Minibinder design against a Bacillales protoporphyrinogen oxidase

Target, protoporphyrinogen oxidase from Bacillales (possibly a single domain): MTITVKTLERCNKETEETLAVETPEFLQQKLAYLKEHQEEFLYAASDDFANLKMDAVVLEFDETFKVYTALFGLRLQKKVSAQLKAYLRDNLKGMLGSSSAMFAGDEGIWEINVALDAMKGFSGEETIQQAYELLLGFVTGMLGEIEGQ

Starting binder: MSKEKEKMKKRRKRFKKIRRLAKEALDFLEEELKSLGGFTEEEIEEIMEEFYEELQEELMDKIYKKRKEDEDEEERRRRRRR

A model of the two together, with the target as the first chain:
Amino acid sequence: MTITVKTLERCNKETEETLAVETPEFLQQKLAYLKEHQEEFLYAASDDFANLKMDAVVLEFDETFKVYTALFGLRLQKKVSAQLKAYLRDNLKGMLGSSSAMFAGDEGIWEINVALDAMKGFSGEETIQQAYELLLGFVTGMLGEIEGQ
Amino acid sequence: MSKEKEKMKKRRKRFKKIRRLAKEALDFLEEELKSLGGFTEEEIEEIMEEFYEELQEELMDKIYKKRKEDEDEEERRRRRRR
């Protein structure tokens, strides 16, 4: 599955200012770009995310645990907490910083952070496009488990 | 700058701050467990993973509960002033 983006922005971690609005060609950049530029995070919006009930996605290399993380909101009800947390526990490798998820009652969404390094199929050699595709496959599986039950 | 992007930036800062605080506590715990002796490296890793998961979850629970309480208080203030 090939992802398309509405926007793809490189942002500074400290100031949060947009450093550049990249064209879709930037998706071909290696994910390791984020490890080489740890002062940056990548902000993306896409209809492909929205189709999975996600809002925008932040990708960055997390210096604390040395993993690539994706941060996003997921529009599911609070009542799915046990199922959502079970999916995260059962489908991510046991490692520090593999996931966090909290329901934001003021916004009616789950706010989720996951380590791509903890996902099945992660190699460290992905392009940014492939990293998003790995994430979307992960979320697709989550929705299938939660909504198929 | 859109509202969605601003919300994402605030979300990012919260998650990152909690992760860093929990990791600092983990580093201290790891040092102390090694100093005590009697634990294998595997036992230390299991203790560390479990401790981190619970600590960051509790910190996040408190932050999100406070966030909800603040929203409810602001809503009540708006209703009293109509």

All structures and binding effects described here were computed, and none has been tested by experiment.

1. The starting binder, serving as the reference, was mutated from R to Q at position 19 and Y to M at position 64. R19 had bonded to target D62 and N113 beside T64 and F65, while Y64 lay along target M102 to A104 and hydrogen-bonded to E111. The variant was predicted to be neutral and was not kept. Q19 retained only F65, and M64 only M102 and A104, so the lost polar bonds seemed dispensable in this background.

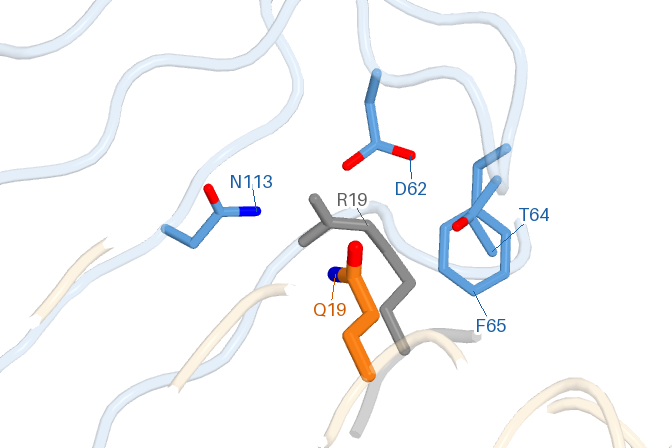
R to Q at binder position 19 near target D62, T64, F65 and N113, with the old side chain gray, the new one orange and target residues blue. Only one of the repeated predictions is pictured each time, with dashes for its possible hydrogen bonds; the description keeps to bonds found in a majority of the models.

2. K to R at position 9 was paired with Y to H at position 52. K9 had touched target E16 and hydrogen-bonded to its backbone, and Y52 had rested on target F65, L96 and G97. Predicted binding was about the same, and the reference stood. R9 stayed against E16 without the hydrogen bond. H52 kept F65 and L96 and bonded to the G97 backbone, suggesting that a smaller ring could serve here.

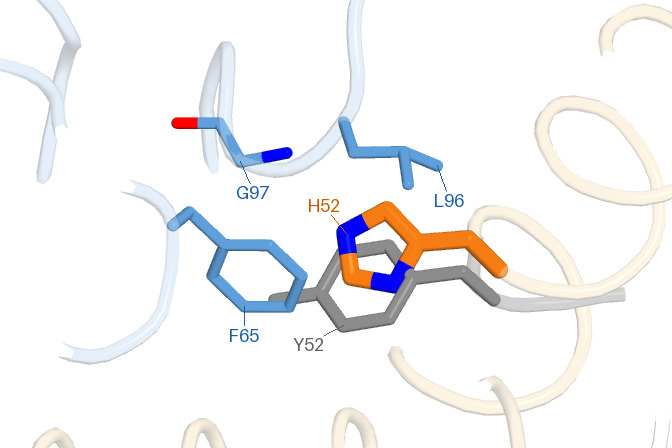
Y to H at binder position 52, with target F65, L96 and G97.

3. The next mutations were R to A at position 11 and Y to D at position 52. R11 had formed salt bridges with target D55 and E111 while lying against L71; Y52 covered the target's F65 and L96. The pair was expected to hurt and was dropped. A11 scarcely reached the target, and D52 bonded to the G97 backbone but lost F65. Either the missing salt bridges or a carboxylate on a nonpolar patch could have been responsible.

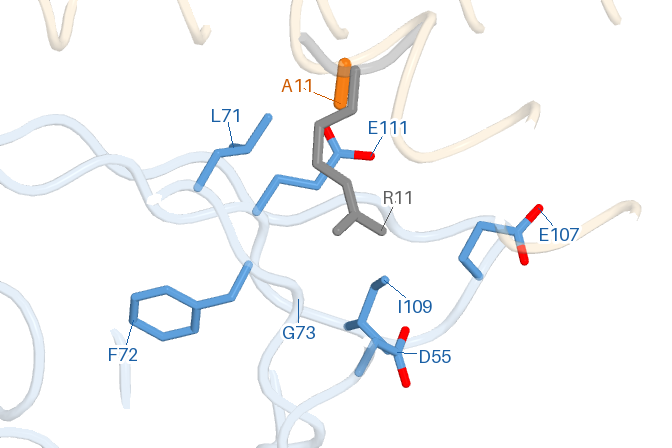
R to A at binder position 11, with target residues including D55, L71 and E111.

4. This variant carried L to I at position 26, which had touched target L96, and D to K at position 61, which had only grazed target M102. Predicted binding was stronger, and it became the reference. I26 made no consistent contact, whereas K61 settled against M102. Lysine's long aliphatic stem may have suited the methionine better than a short acid did, though neither mutation was tested alone.

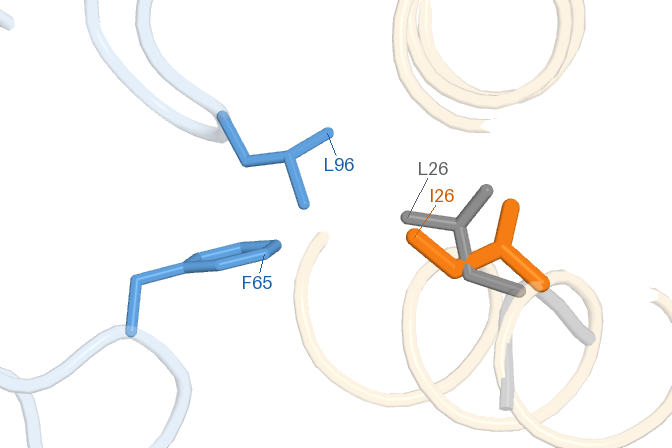
L to I at binder position 26, with target F65 and L96.

5. K to L at position 9 came with R to K at position 67. K9 had bonded to the backbone of target E16, and R67 had paired with target D106, E107 and E111. Together they were predicted to be beneficial, and both were carried forward. L9 reached target F41 as well as E16, while K67 kept only the D106 salt bridge. New hydrophobic contact with F41 was a plausible source of the gain.

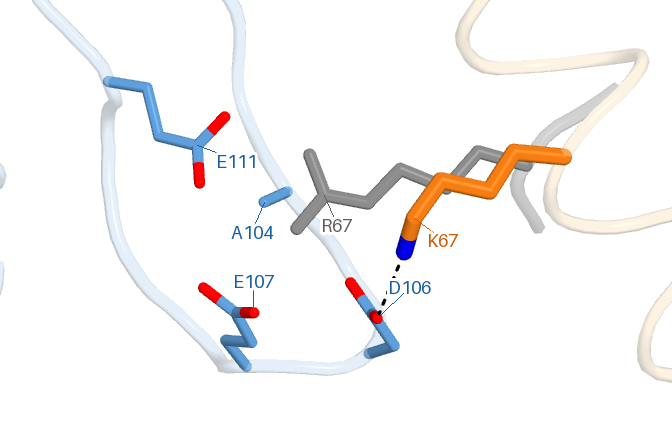
R to K at binder position 67, with target A104, D106, E107 and E111.

6. R to Y at position 14 was combined with Y to M at position 64. Both old residues had engaged target E111, R14 through a salt bridge and Y64 through a hydrogen bond. Predicted binding weakened, so the reference was retained. Y14 offered E111 only a hydrogen bond, and M64 lost E111 and F103. Because M64 had been tolerated in variant 1, suspicion fell on the lost charge at 14, or on loosening both links to E111 at once.

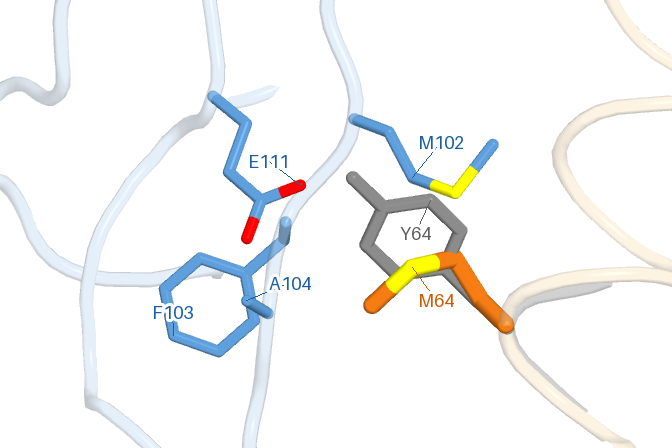
Y to M at binder position 64, with target M102, F103, A104 and E111.

7. The binder received K to L at position 7 and R to K at position 19. K7 had touched target E107, and R19 had paired with target D62 while contacting F65 and G97. No real change in binding was predicted, and neither mutation was adopted. L7 still touched E107, and K19 kept the D62 salt bridge while bonding to N113, so lysine appeared an adequate substitute.

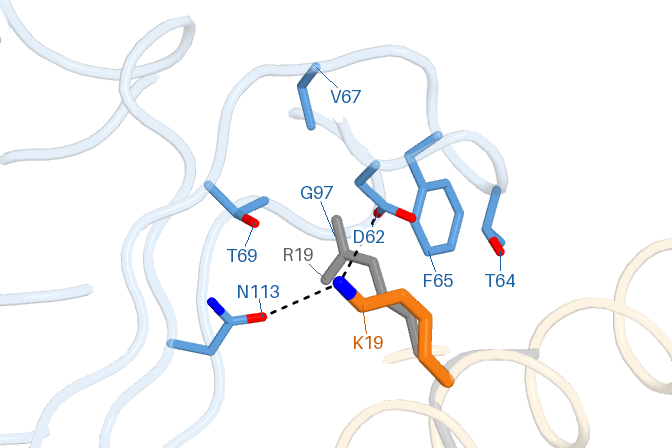
R to K at binder position 19, with target residues including D62, T64, F65 and N113.

8. M to Q at position 8 accompanied Y to V at position 52. M8 had nestled among target Y43, A56, V57, V58 and L71, and Y52 had spanned target F65, L96 and G97. The variant was predicted to be deleterious and was set aside. Q8 kept Y43 and V58 and bonded to the A56 and L71 backbones, while V52 lost G97. Burying an amide among nonpolar residues may have been costly, as may removing the ring at 52.

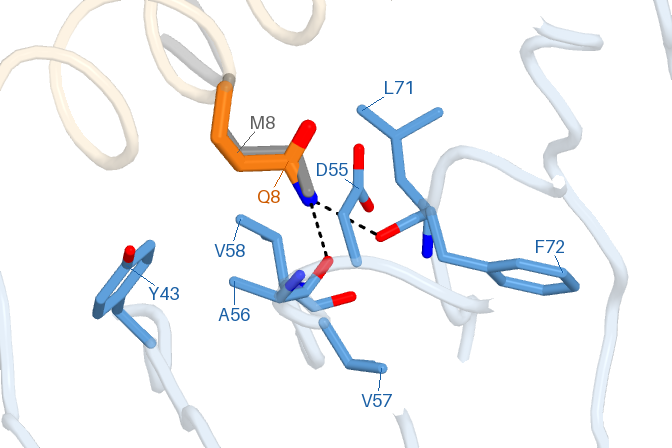
M to Q at binder position 8, with target residues including Y43, A56, V58 and L71.

9. Two histidines were introduced, by L to H at position 9 and R to H at position 11. L9 had contacted target E16 and F41, and R11 had paired with target D55 and E111. Predicted binding was far weaker, and the reference stayed. H9 kept the same neighbors. H11 lay against L71, F72, E111 and I112 and bonded to N113, but formed no salt bridge. As in variant 3, losing the charge at 11 was a likely cost, perhaps compounded by a more polar residue at 9.

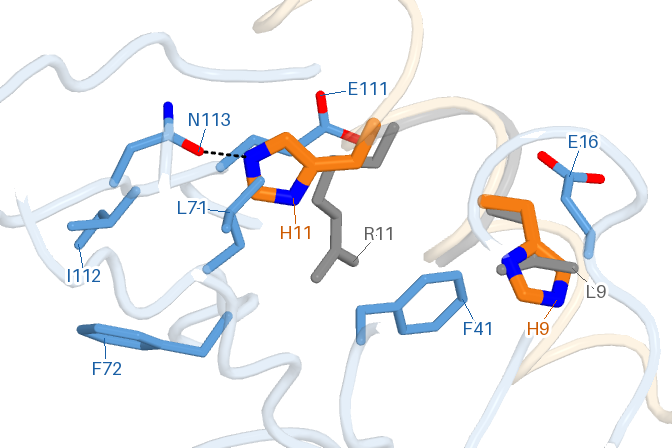
R to H at binder position 11 and L to H at position 9, with target E16, F41, L71, F72, E111, I112 and N113.

10. Two glutamates were replaced, by E to L at position 49 and E to R at position 71. Binder E49 had leaned on target L96, and binder E71 had sat near the like-charged target D106. These mutations were expected to help, and the variant became the reference. L49 extended across G94, M95 and L96, while R71 formed a salt bridge and a backbone hydrogen bond with D106. Better nonpolar packing and a repulsion turned into attraction could each have contributed.

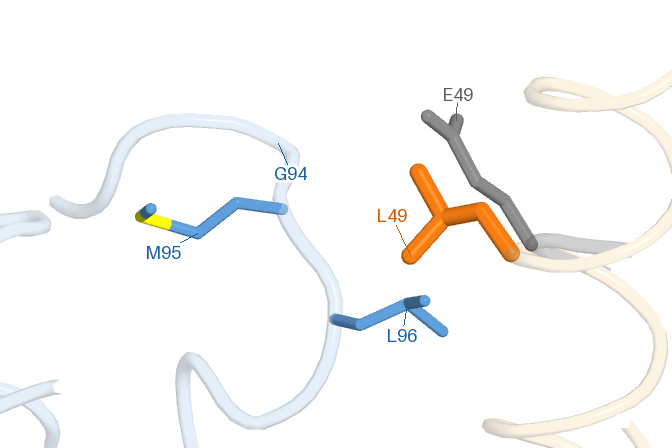
E to L at binder position 49, with target G94, M95 and L96.

11. R to Y at position 12 was made alongside F to Y at position 15. R12 had paired with target E60 and touched F41, L71 and the like-charged K13; F15 had rested on target L71, S100, E111 and N113. Predicted binding fell, and the variant was discarded. Both tyrosines hydrogen-bonded to E60, with Y15 shifting toward T69 and away from S100 and E111. Those bonds may not have repaid the lost salt bridge and the displaced ring.

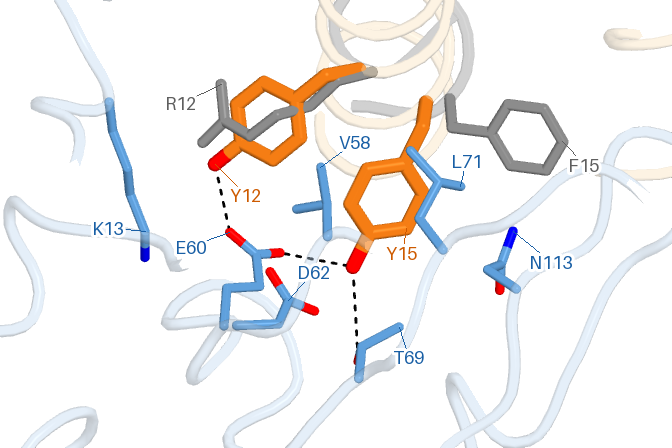
R to Y at binder position 12 and F to Y at position 15, with target K13, V58, E60, D62, T69, L71 and N113.

12. K to V at position 5 was joined by K to R at position 67. K5 had bonded to target E9 and T18 while touching Y43, and K67 had paired with target D106 and E107. The variant was predicted to be strongly deleterious and was not kept. V5 retained only Y43, and R67 had no stable partner. Arginine had engaged this acidic loop in earlier designs, so the lost polar bonds at 5 seemed the likelier cause, though the contacts did not explain why R67 disengaged.

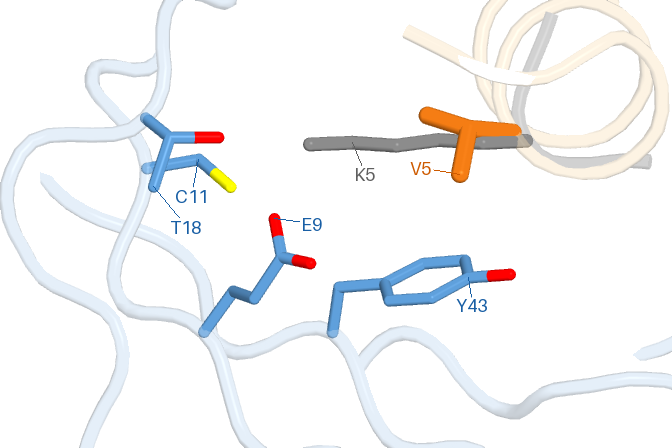
K to V at binder position 5, with target E9, C11, T18 and Y43.

13. This variant had M to V at position 8 and R to T at position 71. M8 had occupied the site around target Y43, V58 and L71, and R71 had paired with target D106. The predicted effect was neutral, leaving the reference in place. V8 touched only Y43, and T71 hydrogen-bonded to D106. The contacts did not explain why so much lost packing was tolerated, but the comparison with variant 8 hinted that nonpolar character mattered more than size at 8.

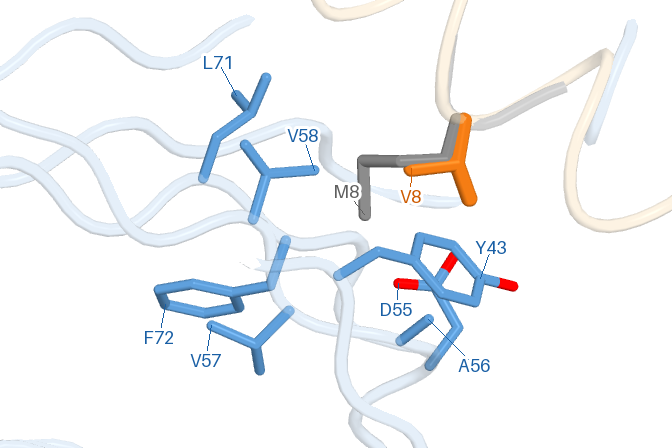
M to V at binder position 8, with target residues including Y43, A56, V58 and L71.

14. R to I at position 12 was tested with L to N at position 49. R12 had formed a salt bridge with target E60, and L49 had covered target G94 to L96. The combination was expected to hurt and was not adopted. I12 touched F41, V58 and L71 but not E60, while N49 bonded to the G94 backbone and lost L96. The missing salt bridge echoed variant 11, although poorer packing at 49 was also a candidate.

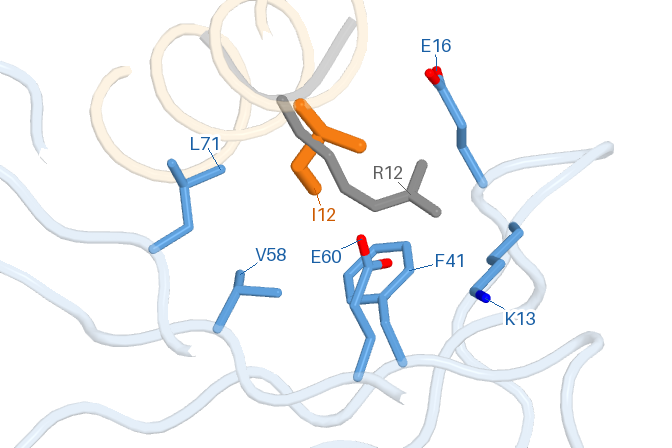
R to I at binder position 12, with target K13, E16, F41, V58, E60 and L71.

15. The mutations were Y to I at position 64 and K to S at position 67. Y64 had contacted target M102, A104 and E111, and K67 had paired with target D106 and E107. Weaker binding was predicted, and the reference held. I64 touched only M102, and S67 made no lasting contact. Both side chains were probably too short to reach the acidic residues.

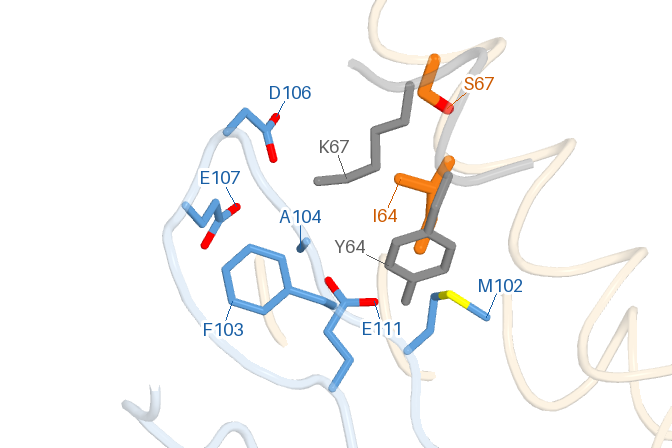
Y to I at binder position 64 and K to S at position 67, with target M102, F103, A104, D106, E107 and E111.

16. F to K at position 15 was coupled with R to Y at position 19. F15 had lain on target L71, S100, E111 and N113, and R19 had bonded to target D62 and N113. Predicted binding dropped sharply, and the variant was rejected. K15 kept only L71 and S100, while Y19 bonded to N113 but lost D62. Since variant 1 had tolerated losing that salt bridge, replacing a packed ring with a charge at 15 was the likelier problem, though tyrosine's bulk at 19 may have added to it.

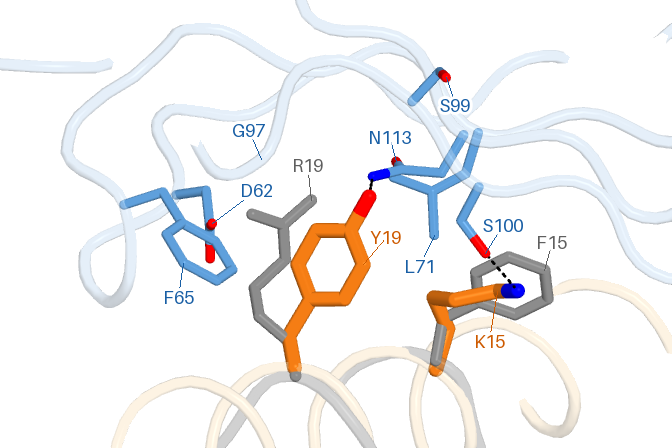
R to Y at binder position 19 and F to K at position 15, with target residues including D62, F65, L71, S100 and N113.

Variant 10 was the best design overall, with a confidently modeled interface and far stronger predicted binding than the starting binder. It combined L to I at position 26, D to K at 61, K to L at 9, R to K at 67, E to L at 49 and E to R at 71.

Final binder: MSKEKEKMLKRRKRFKKIRRLAKEAIDFLEEELKSLGGFTEEEIEEIMLEFYEELQEELMKKIYKKKKEDRDEEERRRRRRR

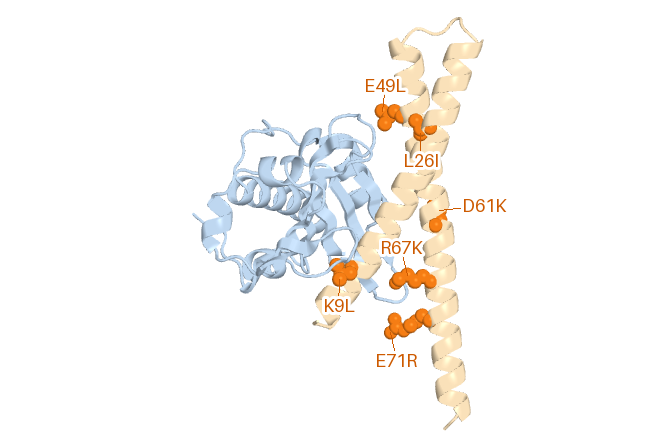
The final complex, with the target pale blue, the binder pale orange and side chains that differ from the start as orange spheres.

The predictions favor a binder that covers this target's nonpolar patches and meets its acidic residues with long, basic side chains. Because mutations came in pairs, each position's role is an inference. On the first helix, the favored residues are K5 for target E9 and T18, R11 for D55 and E111, R12 for E60 and R14 for E111. Alongside them belong a nonpolar residue at 8 near target Y43, leucine at 9 against F41 and phenylalanine at 15 against L71. Position 19 appears more forgiving, accepting glutamine or lysine.

On the second helix, the models favor leucine at 49 and a ring at 52 over the target's F65 and G94 to L96, with K61 and Y64 against M102. Near target D106 they favor lysine at 67 and arginine or threonine, rather than an acid, at 71. The changes to avoid are removing the positive charge at 5, 11, 12 or 14, placing polar side chains at 8, 15 or 49, and shortening 64 and 67 together. New hydrogen bonds generally did not make up for lost salt bridges or nonpolar packing in predicted binding.